Mutational analysis of a nanobody designed against an anti-sigma factor antagonist

The target was an anti-sigma factor antagonist from Halodesulfovibrio.

Target sequence: MKVTFEKKGVVGMLHADGSLDASTAQQFEVLCMEHIDEMALKIVINFEKVSYISSAGLRSILILMKKVKMKQGELVFANLSSTVYDVFKISGFISILRIEDSLQDAITSLEA

Starting nanobody, numbered sequentially along the chain: EVQLVESGGGLVQAGGSLRLSCVASGISFNLDSMAWYRQPPGNERDWVATIFDDDTFEADSVKGRFTVSRDNAKNTLYLQMNSLEPEDTATYYCWDLGQKIWGQGTLVTVSS

Backbone model:
Amino acid sequence: MKVTFEKKGVVGMLHADGSLDASTAQQFEVLCMEHIDEMALKIVINFEKVSYISSAGLRSILILMKKVKMKQGELVFANLSSTVYDVFKISGFISILRIEDSLQDAITSLEA
Amino acid sequence: EVQLVESGGGLVQAGGSLRLSCVASGISFNLDSMAWYRQPPGNERDWVATIFDDDTFEADSVKGRFTVSRDNAKNTLYLQMNSLEPEDTATYYCWDLGQKIWGQGTLVTVSS
């Protein structure tokens, strides 16, 4: 699991690469959290290169969402594959996450 | 064999309440990641509510009326349904996110 960071204006972007499962979920959390204290309060996580998510991955998503919320920030997920989207849907996570089809749509939603 | 068995369904008048139970049997369950679904007559299964670790979240159509909870000592998941409406008529299923198994369902009929 790799996570890279870039900043575009007031939006912090995290690019995740790899599967989000029991062996990688903690690494994903740590890498994202390193930037949360230093990032703008408007965050996009790019899932373009995330092919799989397990229940351990879903737990990490909840942790991140709560920590961003505690800082009064905003978190948007972008570029979900159909496989990952279906996991979010069947778990009910779709009802509590902000999701956009593209990275640009996610950035636009945060700048509004 | 791992099984989920729903119970507590029945006929109730609009405005009434029911409590559904989902008992897990077989191999030791972790009830930390469970969901309730419902299938109205002639329709697809719709997500109702999820319990994930200590968090719960509900579909907008039932928020404030339905509450999900669990009793791990009894391997039982509950759905408390209040202020029932005819539109809540459906077969209710529990679903284990980790084991990816469905229960047999329990029918709830809400009359006007």
């Amino acid at each position: 699991m790799k996570v890279t960071f870039e900043k575009k204006g007031v939006v912090g972007m995290l690019h995740a690469d790899g599967s989000l499962d029991a062996s990688t979920a903690q690494q994903f959390e740590v890498l994202c959290m390193e930037h949360i204290d230093e990032m703008a309060l408007k965050i996009v996580i790019n899932f373009e290169k995330v092919s799989y998510i397990s229940s351990a991955g879903l737990r990490s998503i909840l942790i991140l969402m709560k920590k961003v919320k505690m800082k009064q920030g905003e978190l948007v997920f972008a570029n979900l594959s159909s496989t990952v989207y279906d996991v979010f849907k069947i778990s009910g996570f779709i009802s509590i996450l902000r999701i956009e089809d593209s990275l640009q749509d996610a950035i636009t939603s945060l700048e509004a | 064999e791992v099984q989920l068995v729903e119970s507590g369904g029945g006929l109730v008048q609009a405005g009434g309440s029911l409590r559904l139970s989902c008992v897990a049997s077989g191999i030791s369950f972790n009830l930390d990641s469970m969901a309730w679904y419902r299938q109205p007559p002639g329709n697809e299964r719709d997500w109702v509510a999820t319990i994930f670790d200590d968090d719960t979240f509900e579909a907008d159509s039932v928020k404030g009326r339905f509450t999900v909870s669990r009793d791990n000592a009894k391997n039982t998941l509950y759905l408390q349904m209040n202020s029932l409406e005819p539109e809540d008529t459906a077969t209710y299923y529990c679903w284990d996110l980790g084991q990816k198994i469905w229960g047999q369902g329990t029918l709830v009929t809400v009359s006007s």

Nothing was tested in the laboratory, and all structures and effects on binding are computational predictions.

Introducing T50I/D53E into the template (the best design so far, initially the starting nanobody) gave looser predicted binding. In the template's CDR2, T50 hydrogen-bonded to the backbone of target S91 and D53 lay against target R59. The mutant could not be placed reliably on the target. Isoleucine has no hydroxyl to make that hydrogen bond, a plausible cost, although D53E may also have contributed.

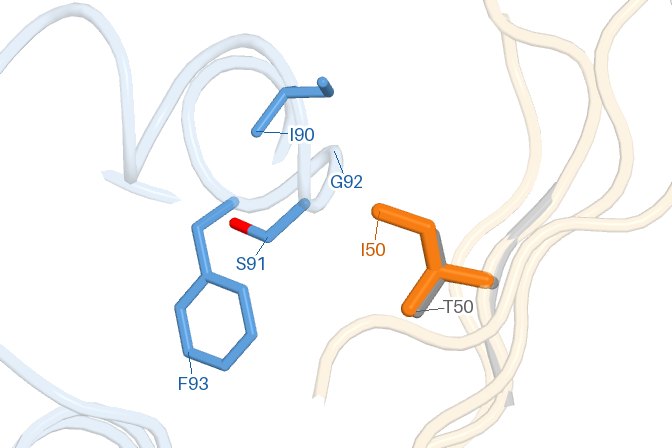
T50I overlaid on the template's pose near target I90, S91, G92 and F93, with the old side chain in gray, the new one in orange and target residues in blue. Throughout, dashed lines are the polar contacts of just the one model drawn; a bond that most other predictions lack is treated as absent in the text.

Of the template and the D53E/F57L/L97R/G98T mutant, the template was predicted to be by far the better binder. Its F57, in CDR2, had covered target G92, F93 and I96, while in CDR3, L97 rested on target S91 and G98 grazed target S55. No dependable model of the mutant complex emerged. A smaller side chain at 57 and a charge at 97 could each have disturbed the packing, but the four mutations could not be separated.

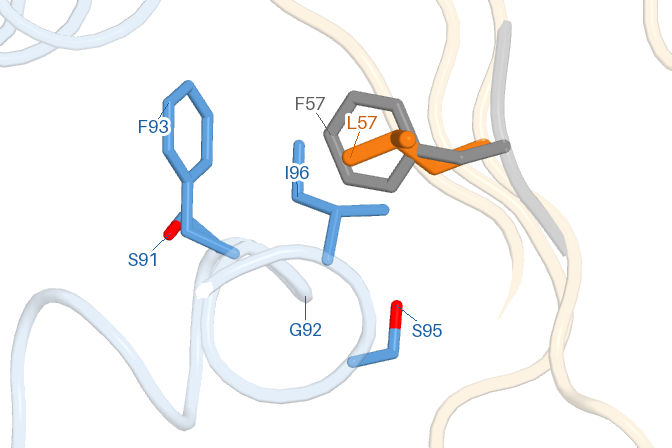
F57L superimposed on the template's pose, beside target G92, F93 and I96.

The F52L/W95Y mutant was a stronger predicted binder than the template, and replaced it. In CDR2, L52 kept the contacts of F52 with target L58, R59 and F93 but gave up L62, which binder F57 now reached. In CDR3, Y95 packed against target I90 as W95 had, and binder L97 and W102 joined it there. The two smaller side chains may have let their neighbors settle closer to the target.

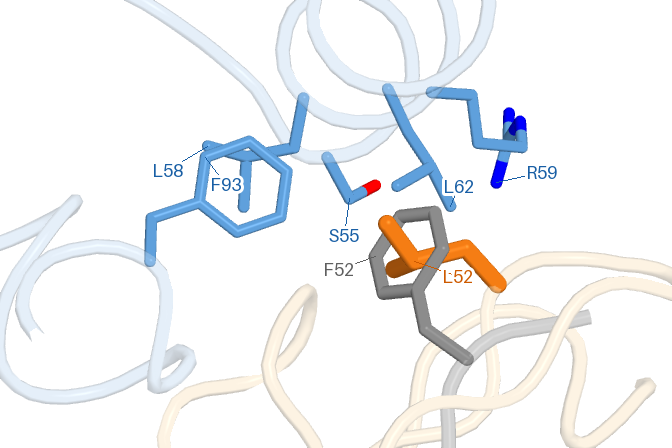
F52L with target L58, R59, L62 and F93.

When L52Q/G98L was assessed, it fell far short of the template in predicted binding. Binder L52 had sat against target L58, R59 and F93, whereas G98 had made no consistent contact. The mutant's position on the target was uncertain. A polar amide probably suited this largely hydrophobic patch poorly, and leucine at 98 may have added unwelcome bulk.

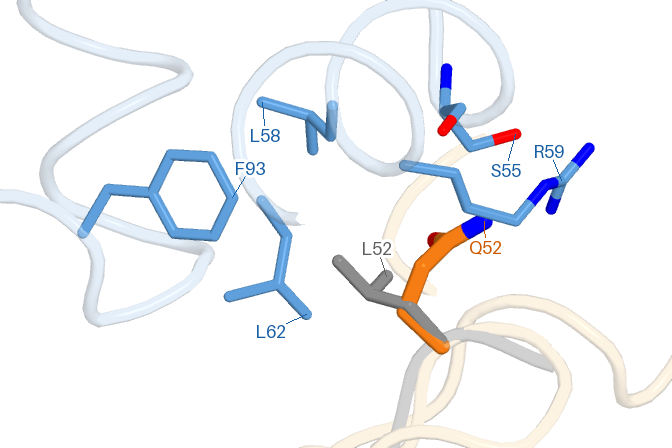
L52Q laid onto the template's pose among target L58, R59, L62 and F93.

Against the template, L52F/F57Y was predicted to be much weaker. The contacts of binder L52 with target L58, R59 and F93, and of binder F57 with target L62, G92, F93 and I96, gave way to an unresolved pose. Because the starting design had accommodated F52, suspicion fell on the new hydroxyl at 57, or on crowding between the two rings.

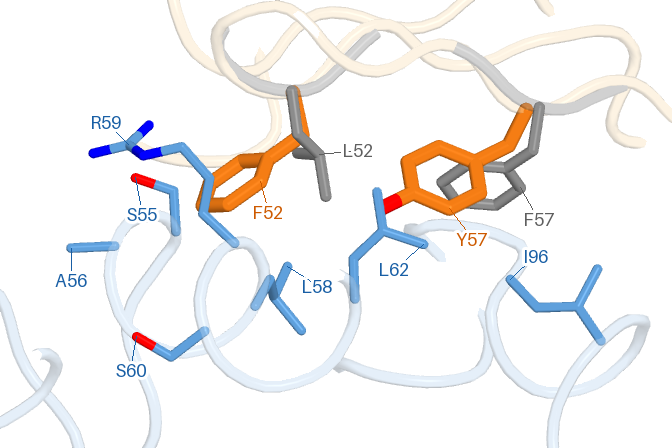
L52F/F57Y overlaid on the template's pose near target L58, R59, L62 and I96.

Introducing Y95V/L97Q loosened predicted binding greatly. Both original CDR3 residues had packed against target I90, with L97 also touching target S91, and the mutant had no reliable bound arrangement. Shortening one side chain and making the other polar probably removed much of the nonpolar cover around I90.

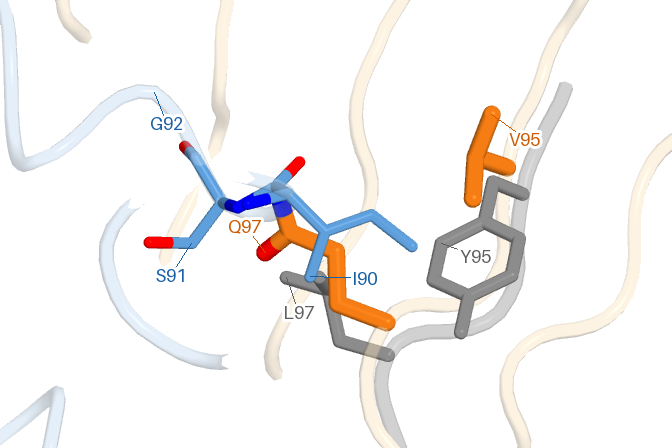
Y95V/L97Q with target I90, S91 and G92.

Between the template and D53T/D54E/D55Y/G98D, the better predicted binder was the mutant, which became the new template. In CDR2, T53 lost the salt bridge that D53 had made with target R59, but E54 formed one where D54 had had no stable contact. Binder D55 had touched target L62 and paired with target K66; Y55 traded that charge pair for broad packing against target R59, L62, I63 and K66. In CDR3, D98 gained a hydrogen bond to target S55, as did the unchanged S33 in CDR1. A tyrosine ring suits the aliphatic stems of arginine and lysine, but the gain belonged to the four mutations as a set.

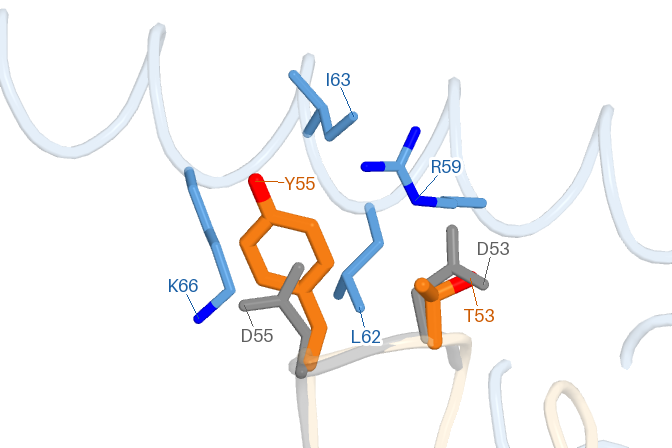
D53T and D55Y with target R59, L62, I63 and K66.

The Y55N/L97A mutant was a far weaker predicted binder than the template. It removed both the ring lying across target R59, L62, I63 and K66 and the leucine resting on target I90 and S91, and no trustworthy pose was found. The simultaneous loss of packing at two sites was the likely cause.

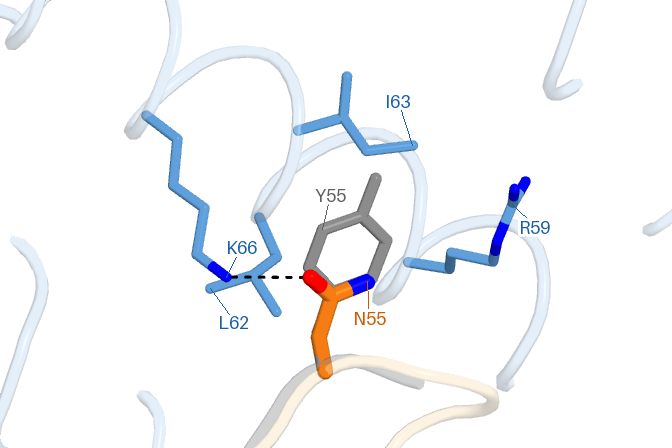
Y55N with target R59, L62, I63 and K66.

On assessment, S33D/E54S underperformed the template in predicted binding. Binder D33 kept the hydrogen bond to target S55, packed against that residue and added a salt bridge to target R59. Binder S54, however, lost the bridge that E54 had made to the same arginine. Moving the acid from CDR2 to CDR1 was apparently not an even exchange, though the contacts did not show why.

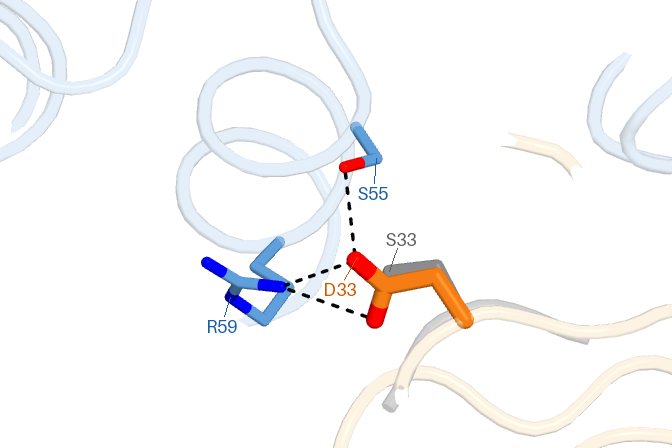
S33D with target S55 and R59.

Compared with the template, T53D/E54Y/F57S/D98N was much weaker in the prediction. Binder D53 took over the salt bridge to target R59 from position 54, where tyrosine found no lasting partner, and N98 preserved the hydrogen bond to target S55. Binder S57 only brushed target L62 and I96, where F57 had packed against both as well as G92 and F93, and binder Y55 lost contact with target R59. Framework W47 gained a hydrogen bond to the target S91 backbone and a contact with target I96. With the polar interactions largely preserved, lost hydrophobic packing at 57 was the likeliest explanation.

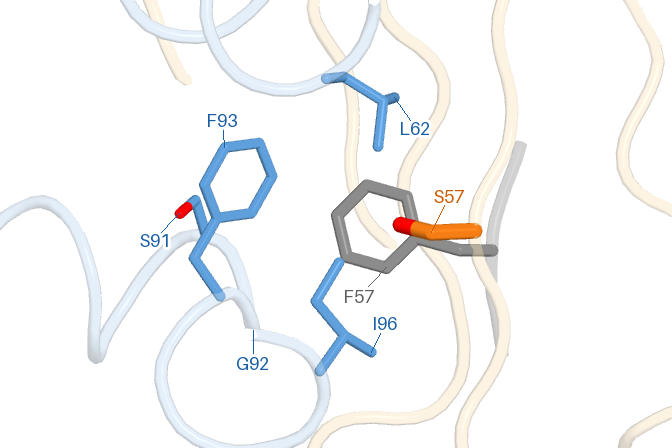
F57S with target L62, G92, F93 and I96.

Introducing S33F/L52K led to looser predicted binding. Binder F33 exchanged the serine's hydrogen bond for packing against target S55, L58, S91 and F93. Binder K52 left target L58 and F93, hydrogen-bonded to target S55 and lay against target R59 and L62. Meanwhile, binder E54 lost its salt bridge and binder Y55 lost contact with target R59 and K66. A positive charge beside R59, or the new bulk at 33, may have unsettled CDR2.

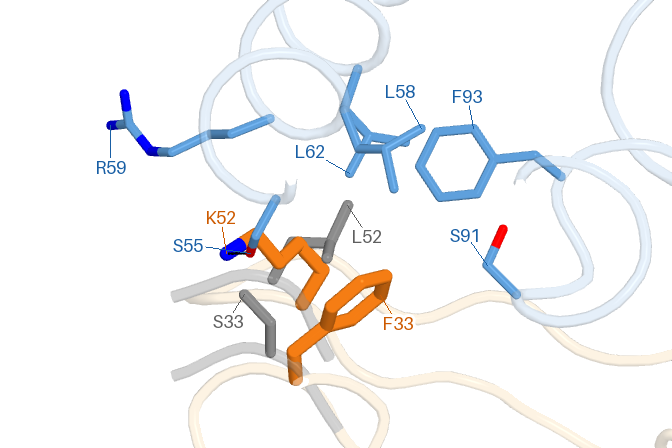
S33F/L52K with target S55, L58, R59, L62 and F93.

Of the template and E54D/F57L, the template was the better predicted binder. Binder D54 retained the salt bridge to target R59, and L57 retained target L62, F93 and I96 while losing G92. Binder W47 gained a hydrogen bond to the target S91 backbone. These modest changes did not clearly account for the decline.

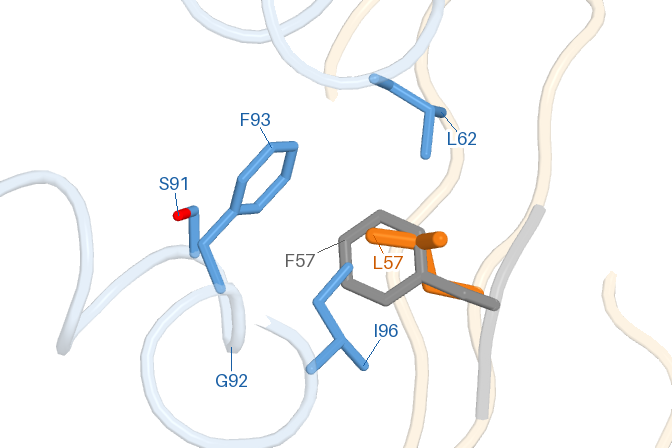
F57L with target L62, G92, F93 and I96.

The L52I/F57I mutant was predicted to bind more strongly than the template and was carried forward. Binder I52 touched the same target residues as leucine had (L58, R59 and F93), while I57 kept target F93 and I96 but released L62 and G92. Binder W47 hydrogen-bonded to the target S91 backbone, and binder T53 packed against target R59. The W47 bond had also appeared in mutants predicted to be weaker, so it was not a sufficient explanation. The shape of the two β-branched side chains may have mattered more than how many residues they touched.

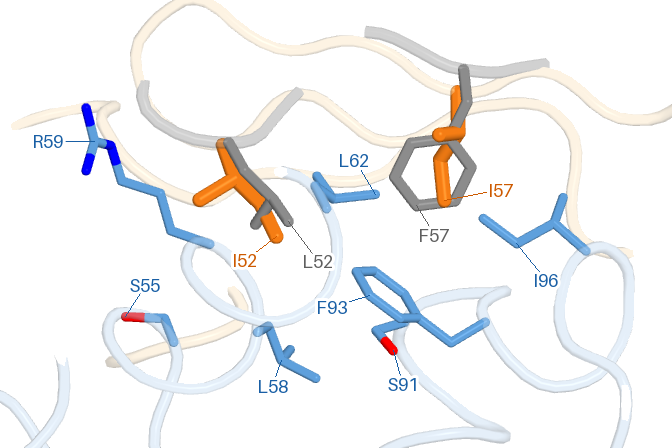
L52I/F57I with target L58, R59, L62, F93 and I96.

Assessed next, S33T/I52L trailed the template in predicted binding. Binder T33 kept the hydrogen bond to target S55 and added another involving the backbone, and binder I57 gained target L62. Binder L52 still touched target L58 and F93, but both it and T53 lost their packing against target R59. This was consistent with a preference for isoleucine at 52, although an effect of S33T could not be excluded.

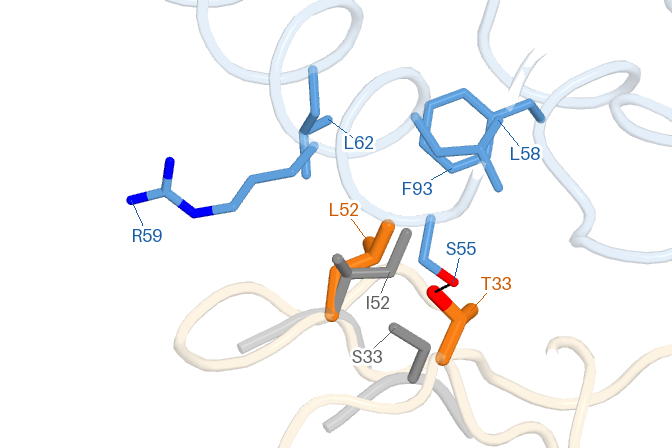
S33T/I52L with target S55, L58, R59 and F93.

Relative to the template, Y95N/L97M was computed to be far weaker. Binder N95 made no persistent contact, and M97 touched target S91 alone. Both positions had thus let go of target I90, again suggesting that this hydrophobic side chain needed close cover from CDR3.

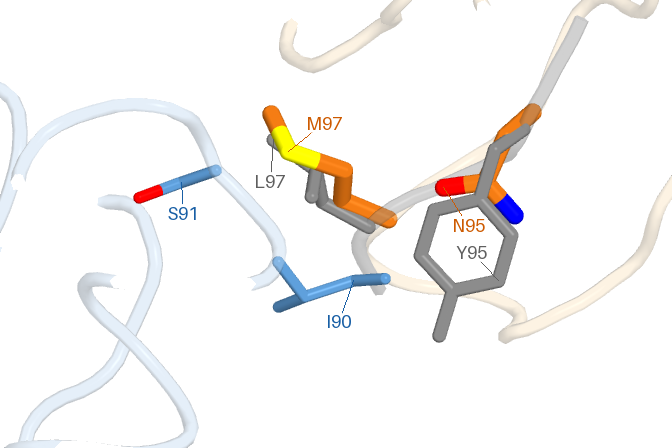
Y95N/L97M with target I90 and S91.

Introducing I52E/E54W produced much looser predicted binding, with no well-defined pose. The mutations put a carboxylate where binder I52 had packed against target L58, R59 and F93, and removed the acid at 54 that had paired with R59. Burying a charge among nonpolar residues was probably costly, even with an arginine nearby.

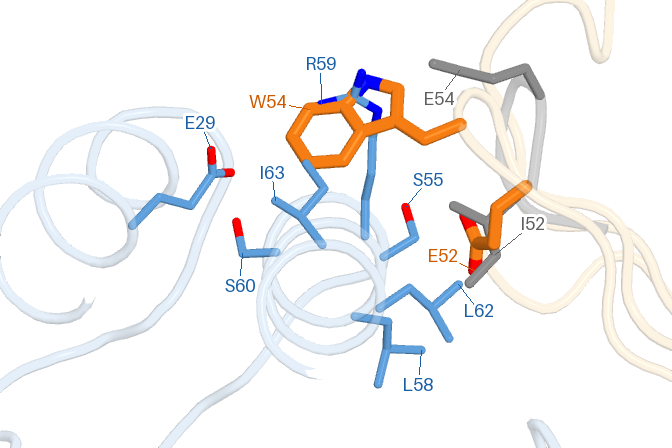
I52E/E54W superimposed on the template's pose near target L58, R59 and L62.

Between the template and Y55D/I57T, the prediction favored the template by a wide margin. Binder D55 formed a salt bridge to target R59 but lost the tyrosine's packing against target R59, L62, I63 and K66. Binder T57 touched target L62 and I96 but no longer F93. Elsewhere, binder W47 reached target I96, binder T56 made a backbone hydrogen bond with target K66, and binder K63 came close to the like-charged target K69. The new polar interactions apparently could not offset the lost packing and possible repulsion.

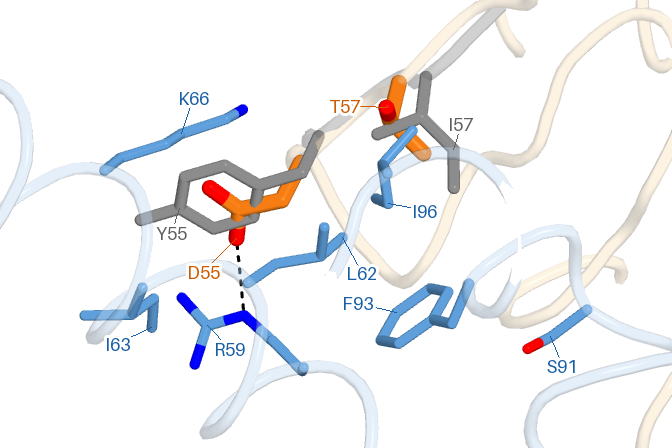
Y55D/I57T with target R59, L62, I63, K66, F93 and I96.

The best design overall was the template established by L52I/F57I. It differed from the start by F52I/D53T/D54E/D55Y/F57I/W95Y/G98D, had a confidently modelled interface and was predicted to bind far better.

Final sequence: EVQLVESGGGLVQAGGSLRLSCVASGISFNLDSMAWYRQPPGNERDWVATIITEYTIEADSVKGRFTVSRDNAKNTLYLQMNSLEPEDTATYYCYDLDQKIWGQGTLVTVSS

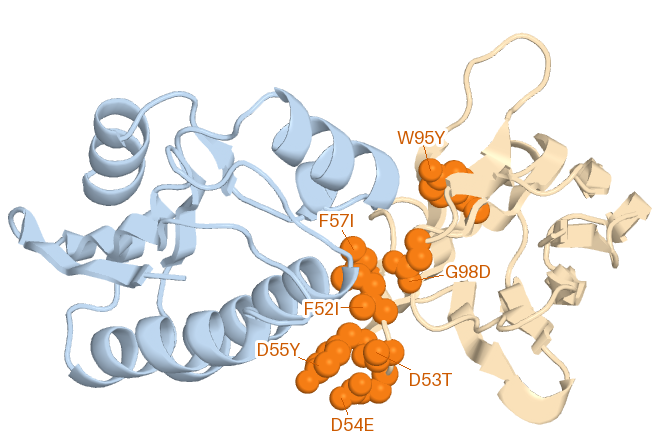
The final complex, with the target in pale blue, the binder in pale orange and the side chains changed from the start as orange spheres.

Because mutations were always made in groups, the preferences at individual positions remained inferences. The predictions favored hydrophobic coverage of a mostly helical target surface: isoleucine at binder position 52 against target L58, R59 and F93, isoleucine at 57 against target F93 and I96, and tyrosine at 55 across target R59, L62, I63 and K66. They also favored enclosing target I90 with binder Y95 and L97, supported by framework Y37 and W102.

Around this packing, the favored design placed polar groups. Binder E54 paired with target R59, which T53 also hydrogen-bonded; binder S33 and D98 bonded to target S55; and binder Y37, W47 and T50 bonded to the target backbone at I90 and S91. The predictions disfavored mutants that placed polar or charged residues at 52, 57 or 97, shrank the rings at 55 or 95 to small side chains, or removed the hydroxyl at 50, and new salt bridges or hydrogen bonds did not make up for lost hydrophobic packing.